Mutational analysis of a nanobody against a glyoxalase-like protein

The target is a glyoxalase-like domain-containing protein from Cyanophyceae.

Target sequence: MKSGLVIYASDRQPLVNFYVHVFELVVRESEEDYTALISGDFELVVIQAPAAYMNSVTIENPPQARESTPIKPVFFTTEPLADLRARIQSMGGQCNLPEQEWSFNDHVVCDGWDVEGNIFQMCLLKKSLT

Starting nanobody, numbered sequentially along the chain: QVQLQESGGGLVQAGGSLRLSCAASGRTSKIYSMGWYRQAPGKERELVATITRRGSTYYADSVRGRFTIARDNAKNTVYLQMNSLNPEDTAVYYCNAVELDPDDTDLEKYWGQGTQVTVSS

Here is the predicted structure of the unmutated complex.
Amino acid sequence: MKSGLVIYASDRQPLVNFYVHVFELVVRESEEDYTALISGDFELVVIQAPAAYMNSVTIENPPQARESTPIKPVFFTTEPLADLRARIQSMGGQCNLPEQEWSFNDHVVCDGWDVEGNIFQMCLLKKSLT
Amino acid sequence: QVQLQESGGGLVQAGGSLRLSCAASGRTSKIYSMGWYRQAPGKERELVATITRRGSTYYADSVRGRFTIARDNAKNTVYLQMNSLNPEDTAVYYCNAVELDPDDTDLEKYWGQGTQVTVSS
Repeated sequence: MKSGLVIYASDRQPLVNFYVHVFELVVRESEEDYTALISGDFELVVIQAPAAYMNSVTIENPPQARESTPIKPVFFTTEPLADLRARIQSMGGQCNLPEQEWSFNDHVVCDGWDVEGNIFQMCLLKKSLT
Repeated sequence: QVQLQESGGGLVQAGGSLRLSCAASGRTSKIYSMGWYRQAPGKERELVATITRRGSTYYADSVRGRFTIARDNAKNTVYLQMNSLNPEDTAVYYCNAVELDPDDTDLEKYWGQGTQVTVSS
């Protein structure tokens, strides 16, 4: 069984560019109003939102975390969080400070958000840093 | 403009191996990923394997464990090693390149002309 997430984007192409370069998702399909990205058994579909939908949404510059939705997709990584943080920032996203990293079981977890403020978690297995 | 040249297709018996190559030429500096799609008669084109510039890979479930993709970034060439081939792998295999640059929001896809792979029983 595969799992996936759909994001309605104010501006689809910069958001696709973020996820491709930050998390190295592969473009499976790109059409006029959506792009499908994949990694393993995960699929992320980025859809250009209708203008009427986005009129009720404010996207800040620089982006602010959109805390009104209580859902955070988790991206598991094997690279040091400092490297991933630098790449997120270079692509226009933001992260919580290193002091706000926390442990969950044998993983280190930190929140970040993309160029439109959609929150995700970075999750790194502690033993992969030996 | 990016041009893709495939090679390595052909006829092979079931259980055999083939290695496909695809060389990219032209404006290659913005290629993010290269990979392979295939299309069997009467079926839709499907993604087989892809590799990003940084080395992340994806494989379709039907080929995982049998096919291996590798990339030589210096030569802008991708290779698909196909082992344990069966008749269901018979298709035209198309090289694909995706252009996406951090400074450029345009996504462009490039295709080769295709190379036939035929697996006989």

All structures, and all judgments of whether a mutation strengthens, weakens or maintains binding, are computed rather than measured.

(1) The nanobody mutations Y58→M + L107→I are predicted to be very harmful. In the starting design, Y58 in CDR2 rests against target I38, and L107 in CDR3 lies against target V27 and S30, all strand residues. The variant has no reliably modelled complex. Both replacements are hydrophobic, which suggests that shape matters as well, but their effects cannot be separated. The starting design remains the parent sequence, the best so far against which each variant is compared.

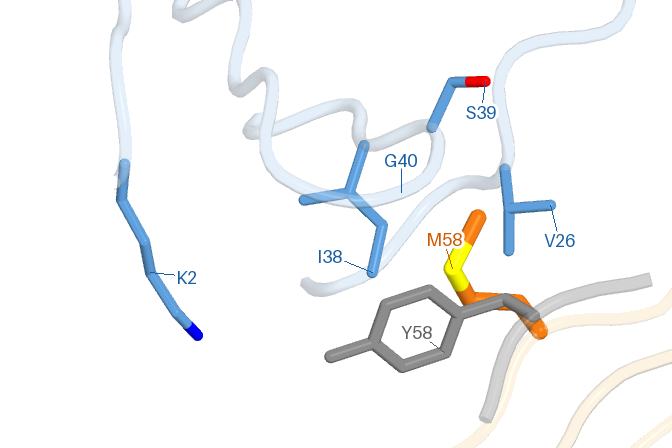
Y58→M near target K2, V26, I38, S39 and G40, with the old side chain in gray, the new one in orange and target residues in blue. Only one of the repeated predictions is pictured each time, with dashes for its possible hydrogen bonds; the text goes by what most predictions agree on, which may be fewer bonds.

(2) With Y32→H in CDR1, computed binding goes down. The tyrosine contacts target V20 and hydrogen bonds to the backbone of target V20 and L25. Histidine is shorter and may be unable to reach these backbone groups, although its placement is uncertain. Y32 is retained.

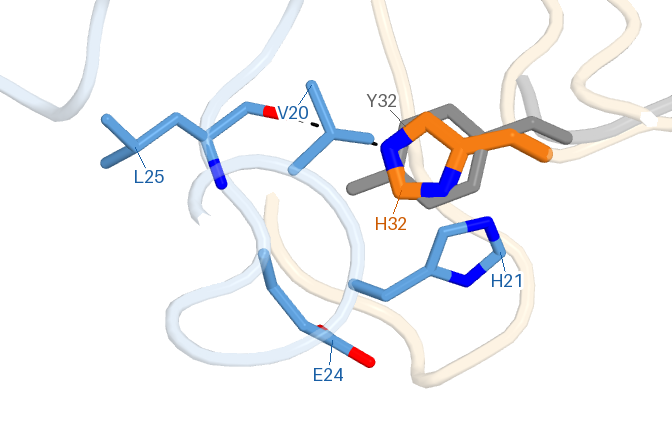
Y32→H with target V20, H21, E24 and L25.

(3) T52→G in CDR2 is expected to hurt considerably. T52 forms a hydrogen bond with target E24, and no dependable binding geometry emerges for the variant. Removing the side chain altogether probably leaves a gap beside that glutamate and makes the loop more flexible. The mutation is dropped.

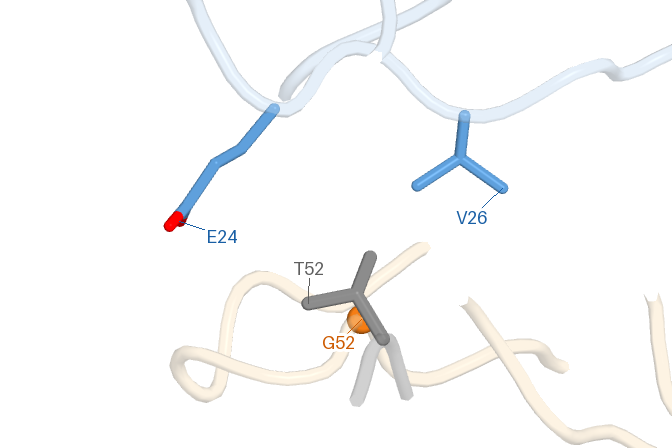
T52→G beside target E24 and V26.

(4) S56→T, also in CDR2, is computed to be favorable. Serine and threonine both touch target E24 and hydrogen bond to it, so the contacts do not explain the gain. One possibility is that the branched threonine holds its hydroxyl in a more restricted orientation. T56 enters the parent sequence.

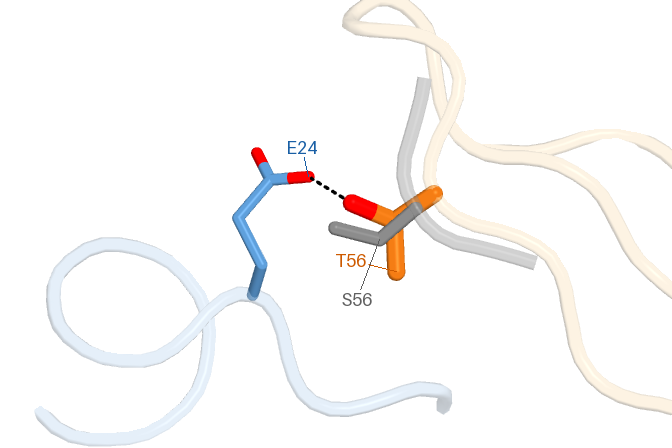
S56→T next to target E24.

(5) The D101→H variant is predicted to bind much worse and is set aside. D101 in CDR3 only grazes target N17 and H21, so lost contacts hardly account for the result, and the variant cannot be placed with confidence. The small, acidic side chain may support a loop conformation that a larger imidazole ring disturbs.

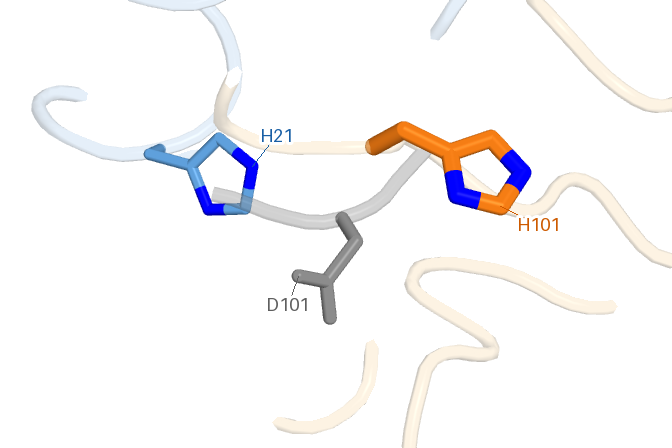
D101→H and target H21.

(6) K109→Y in CDR3 is computed to be strongly unfavorable. The lysine hydrogen bonds to the backbone of target S30, whereas the contacts of the tyrosine cannot be established. A broad, rigid ring may fit poorly in a space occupied by a slender, flexible chain. The parent sequence is unchanged.

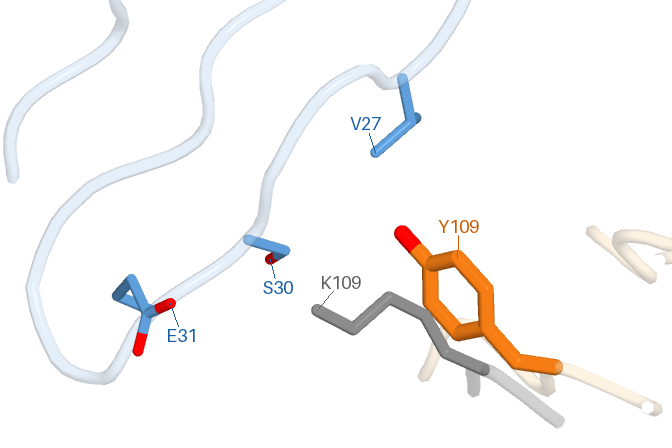
K109→Y near target V27, S30 and E31.

(7) With L107→D, computed binding falls sharply. The leucine lies against target V27 and S30, and no convincing complex is obtained with aspartate. A likely reason is that a carboxylate would have to shed water beside the nonpolar valine while offering little hydrophobic contact in return. L107 stays.

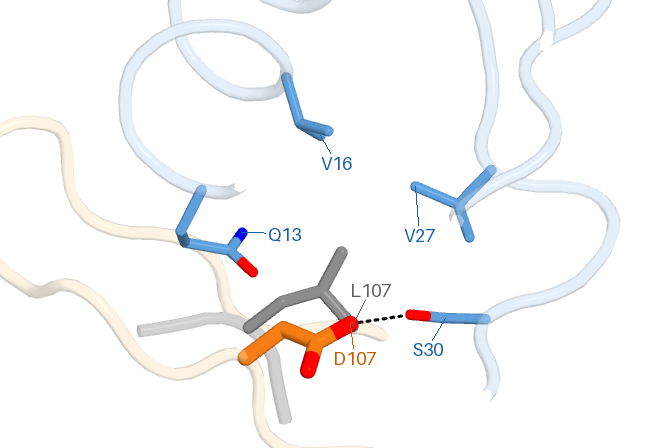
L107→D among target Q13, V16, V27 and S30.

(8) D106→P in CDR3 is predicted to be highly harmful and is not kept. D106 makes only marginal contact with target Q13, and the variant's position on the target is unresolved. The cause may lie within the loop, since proline restricts backbone angles and removes both an amide hydrogen and the aspartate's charge.

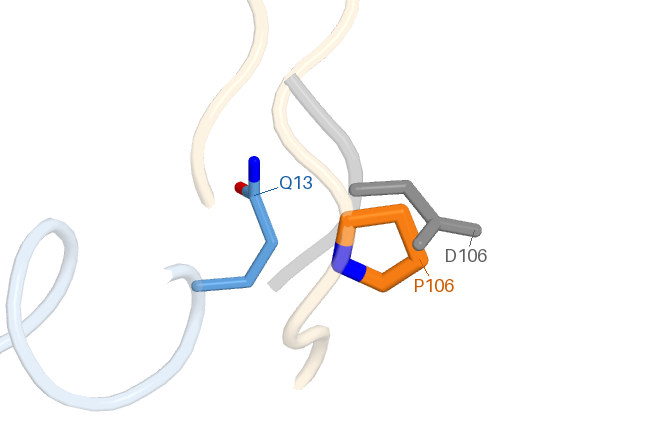
D106→P beside target Q13.

(9) P102→L in CDR3 is expected to hurt greatly. P102 sits against the target's helical residues H21 and M91, and its backbone hydrogen bonds to target N17. No trustworthy arrangement is found with leucine. Because leucine is also nonpolar, the compact ring or backbone constraint of proline is probably what suits this site. P102 is retained.

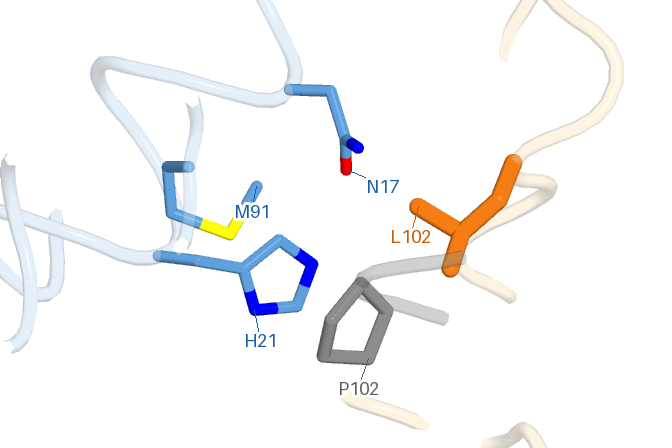
P102→L, superimposed on the parent's pose, with target N17, H21 and M91.

(10) The Y58→N variant is predicted to bind far worse. Y58 contacts target I38, and the asparagine variant yields no well-defined complex. A short, polar amide is presumably a poor substitute for an aromatic face against isoleucine. The mutation is discarded.

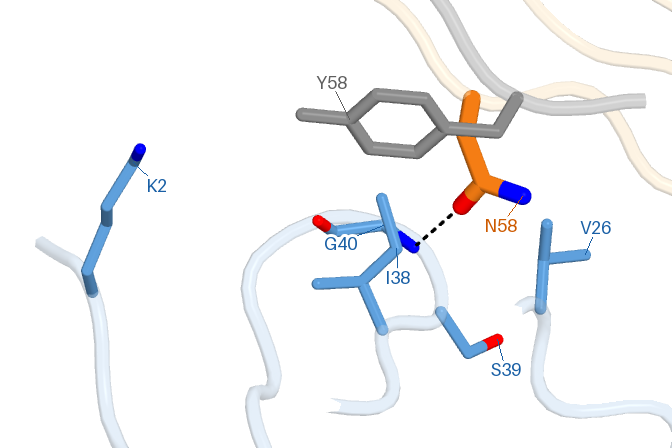
Y58→N with target K2, V26, I38, S39 and G40.

(11) T105→P in CDR3 is predicted to be helpful. Proline touches the same helical target residues as threonine does in the parent sequence: Q13, P14 and N17. Elsewhere in the loop, the backbone of nanobody D101 gains a hydrogen bond to target N17. This suggests that proline steadies CDR3 in a shape that fits the helix. P105 is carried forward together with T56.

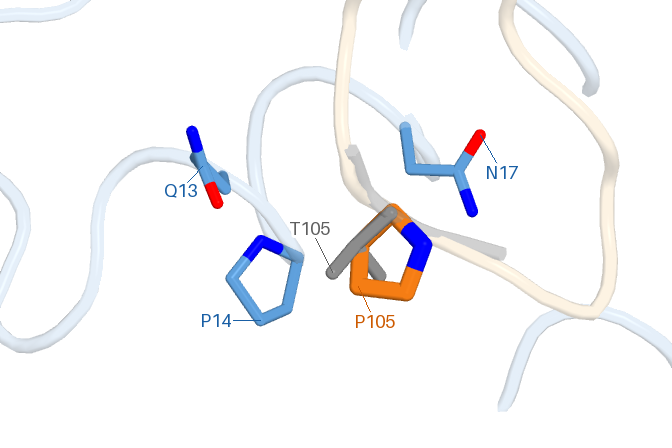
T105→P alongside target Q13, P14 and N17.

(12) Y58→S + P102→N is computed to be very unfavorable and is not adopted. It replaces the ring that meets target I38 and the ring that meets target H21 and M91 with small polar groups, and the binding mode becomes uncertain. Loss of nonpolar contact is a plausible cause, although the share of each mutation is unknown.

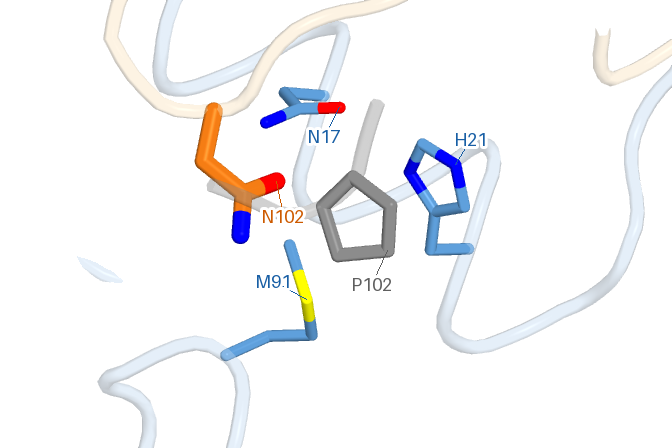
P102→N, overlaid on the parent's pose, near target N17, H21 and M91.

(13) D101→H, now in the P105 background, is again expected to hurt severely. The backbone of D101 here hydrogen bonds to target N17. Histidine could in principle make the same bond, yet the variant has no reliable placement. The repeated result points to a role for the aspartate side chain, perhaps in shaping the loop, and D101 stays.

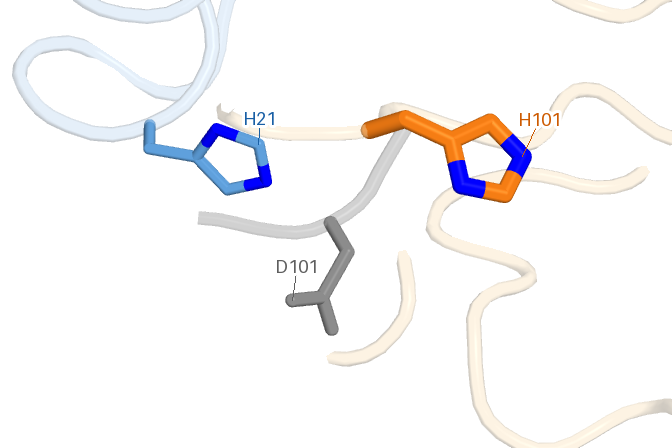
D101→H, placed on the parent's pose, with target H21.

(14) With R53→K + K109→M, computed binding goes up. Position 53 in CDR2 makes no persistent target contact as either arginine or lysine. K109 by now only brushes target S30, whereas M109 settles against target V27. A flexible, nonpolar chain suits that valine and may fit where the tyrosine of variant 6 apparently does not. Neither mutation is tested alone, however, so the gain belongs to the pair. Both join the parent sequence.

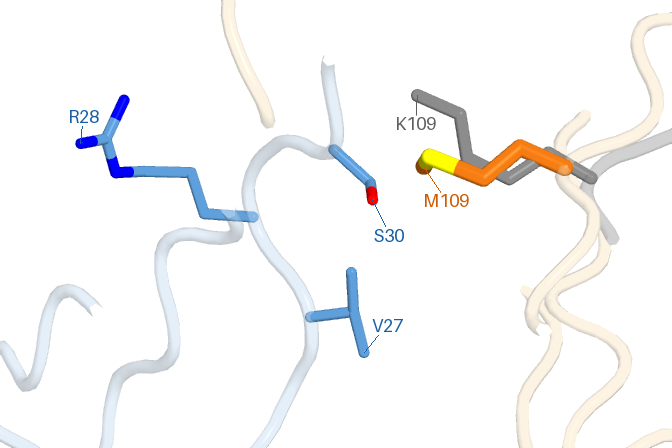
K109→M near target V27, R28 and S30.

(15) Y58→L is predicted to be very harmful. In the current parent sequence, Y58 spans target V26 and I38, while the leucine variant cannot be positioned with any certainty. Together with the methionine, asparagine and serine variants, this suggests that the site needs the reach and flat ring of tyrosine, and that hydrophobicity alone is insufficient. Y58 is kept.

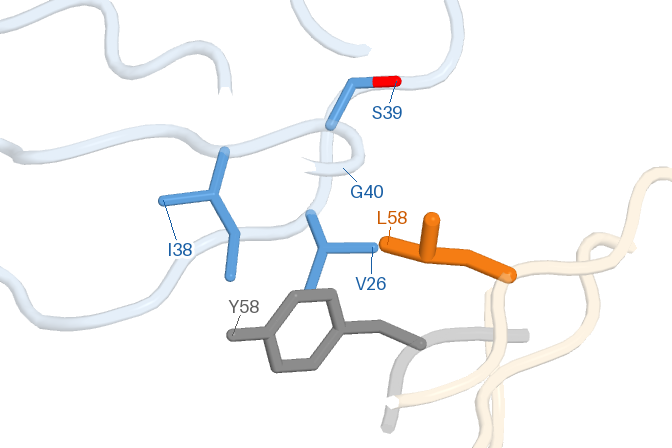
Y58→L beside target V26, I38, S39 and G40.

(16) T52→L + T56→H is predicted to be harmless, leaving computed binding about the same. L52 still touches target E24 but loses the hydrogen bond, while H56 keeps a hydrogen bond to it but loses the close packing. Nanobody P105 also loses contact with target P14. The two new residues appear to divide the work that each threonine does in the parent sequence. Comparison with variant 3 suggests that filling the space at position 52 matters more than its hydroxyl, at least with H56 present. With no gain, the pair is not carried forward.

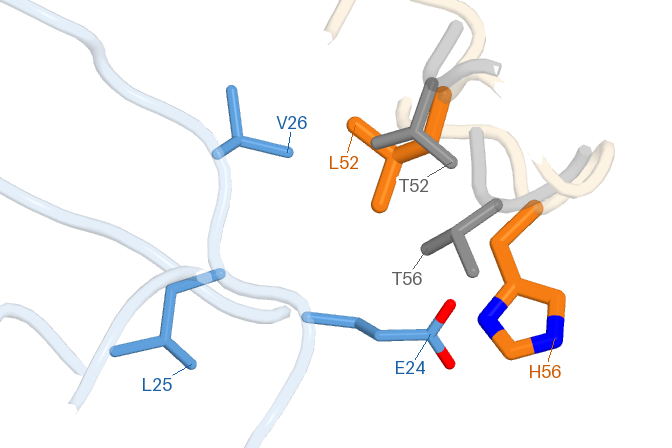
T52→L + T56→H with target E24, L25 and V26.

The best design overall is variant 14, which carries R53→K + S56→T + T105→P + K109→M. It is predicted to bind far better than the starting nanobody, and its interface is modelled with confidence.

Final sequence: QVQLQESGGGLVQAGGSLRLSCAASGRTSKIYSMGWYRQAPGKERELVATITKRGTTYYADSVRGRFTIARDNAKNTVYLQMNSLNPEDTAVYYCNAVELDPDDPDLEMYWGQGTQVTVSS

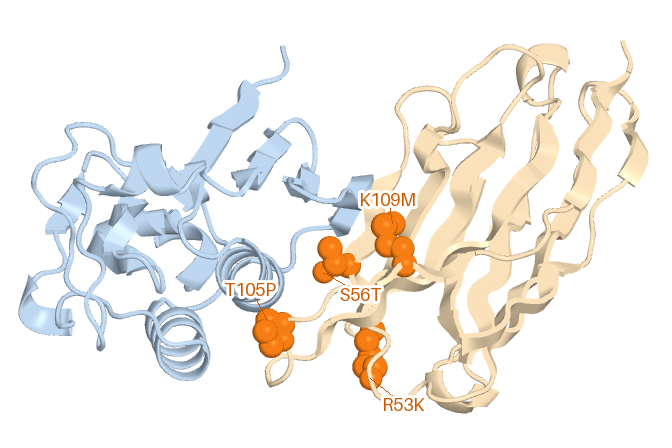
The whole final complex, with the target in pale blue, the nanobody in pale orange and the side chains that differ from the start as orange spheres.

The predictions favor a binder that covers the target's strands with well-fitted nonpolar side chains. Nanobody Y58 lies over target V26 and I38, with nanobody T50 also meeting V26, while nanobody V98, L107 and M109 gather around target V27. The framework residues Y37 and L47, which are not varied, engage target R28. Around target E24, the favored CDR2 supplies both packing and hydrogen bonding, either through threonines at 52 and 56 or, about equally, through leucine and histidine together.

On the target's helical surface, the predictions favor a conformationally restrained CDR3. Nanobody P102 meets target H21 and M91, nanobody P105 meets target Q13, P14 and N17, and the backbone of nanobody residues 100 to 102 hydrogen bonds to target N17 and H21. In CDR1, tyrosine at 32 reaches the backbone of target L25 and is preferred to histidine. The changes to avoid, according to the predictions, are nonaromatic residues at 58, glycine at 52, leucine at 102, a negative charge at 107 and tyrosine at 109. Histidine at 101 and proline at 106 are also strongly disfavored, so a side chain that makes little target contact should not be assumed free to change.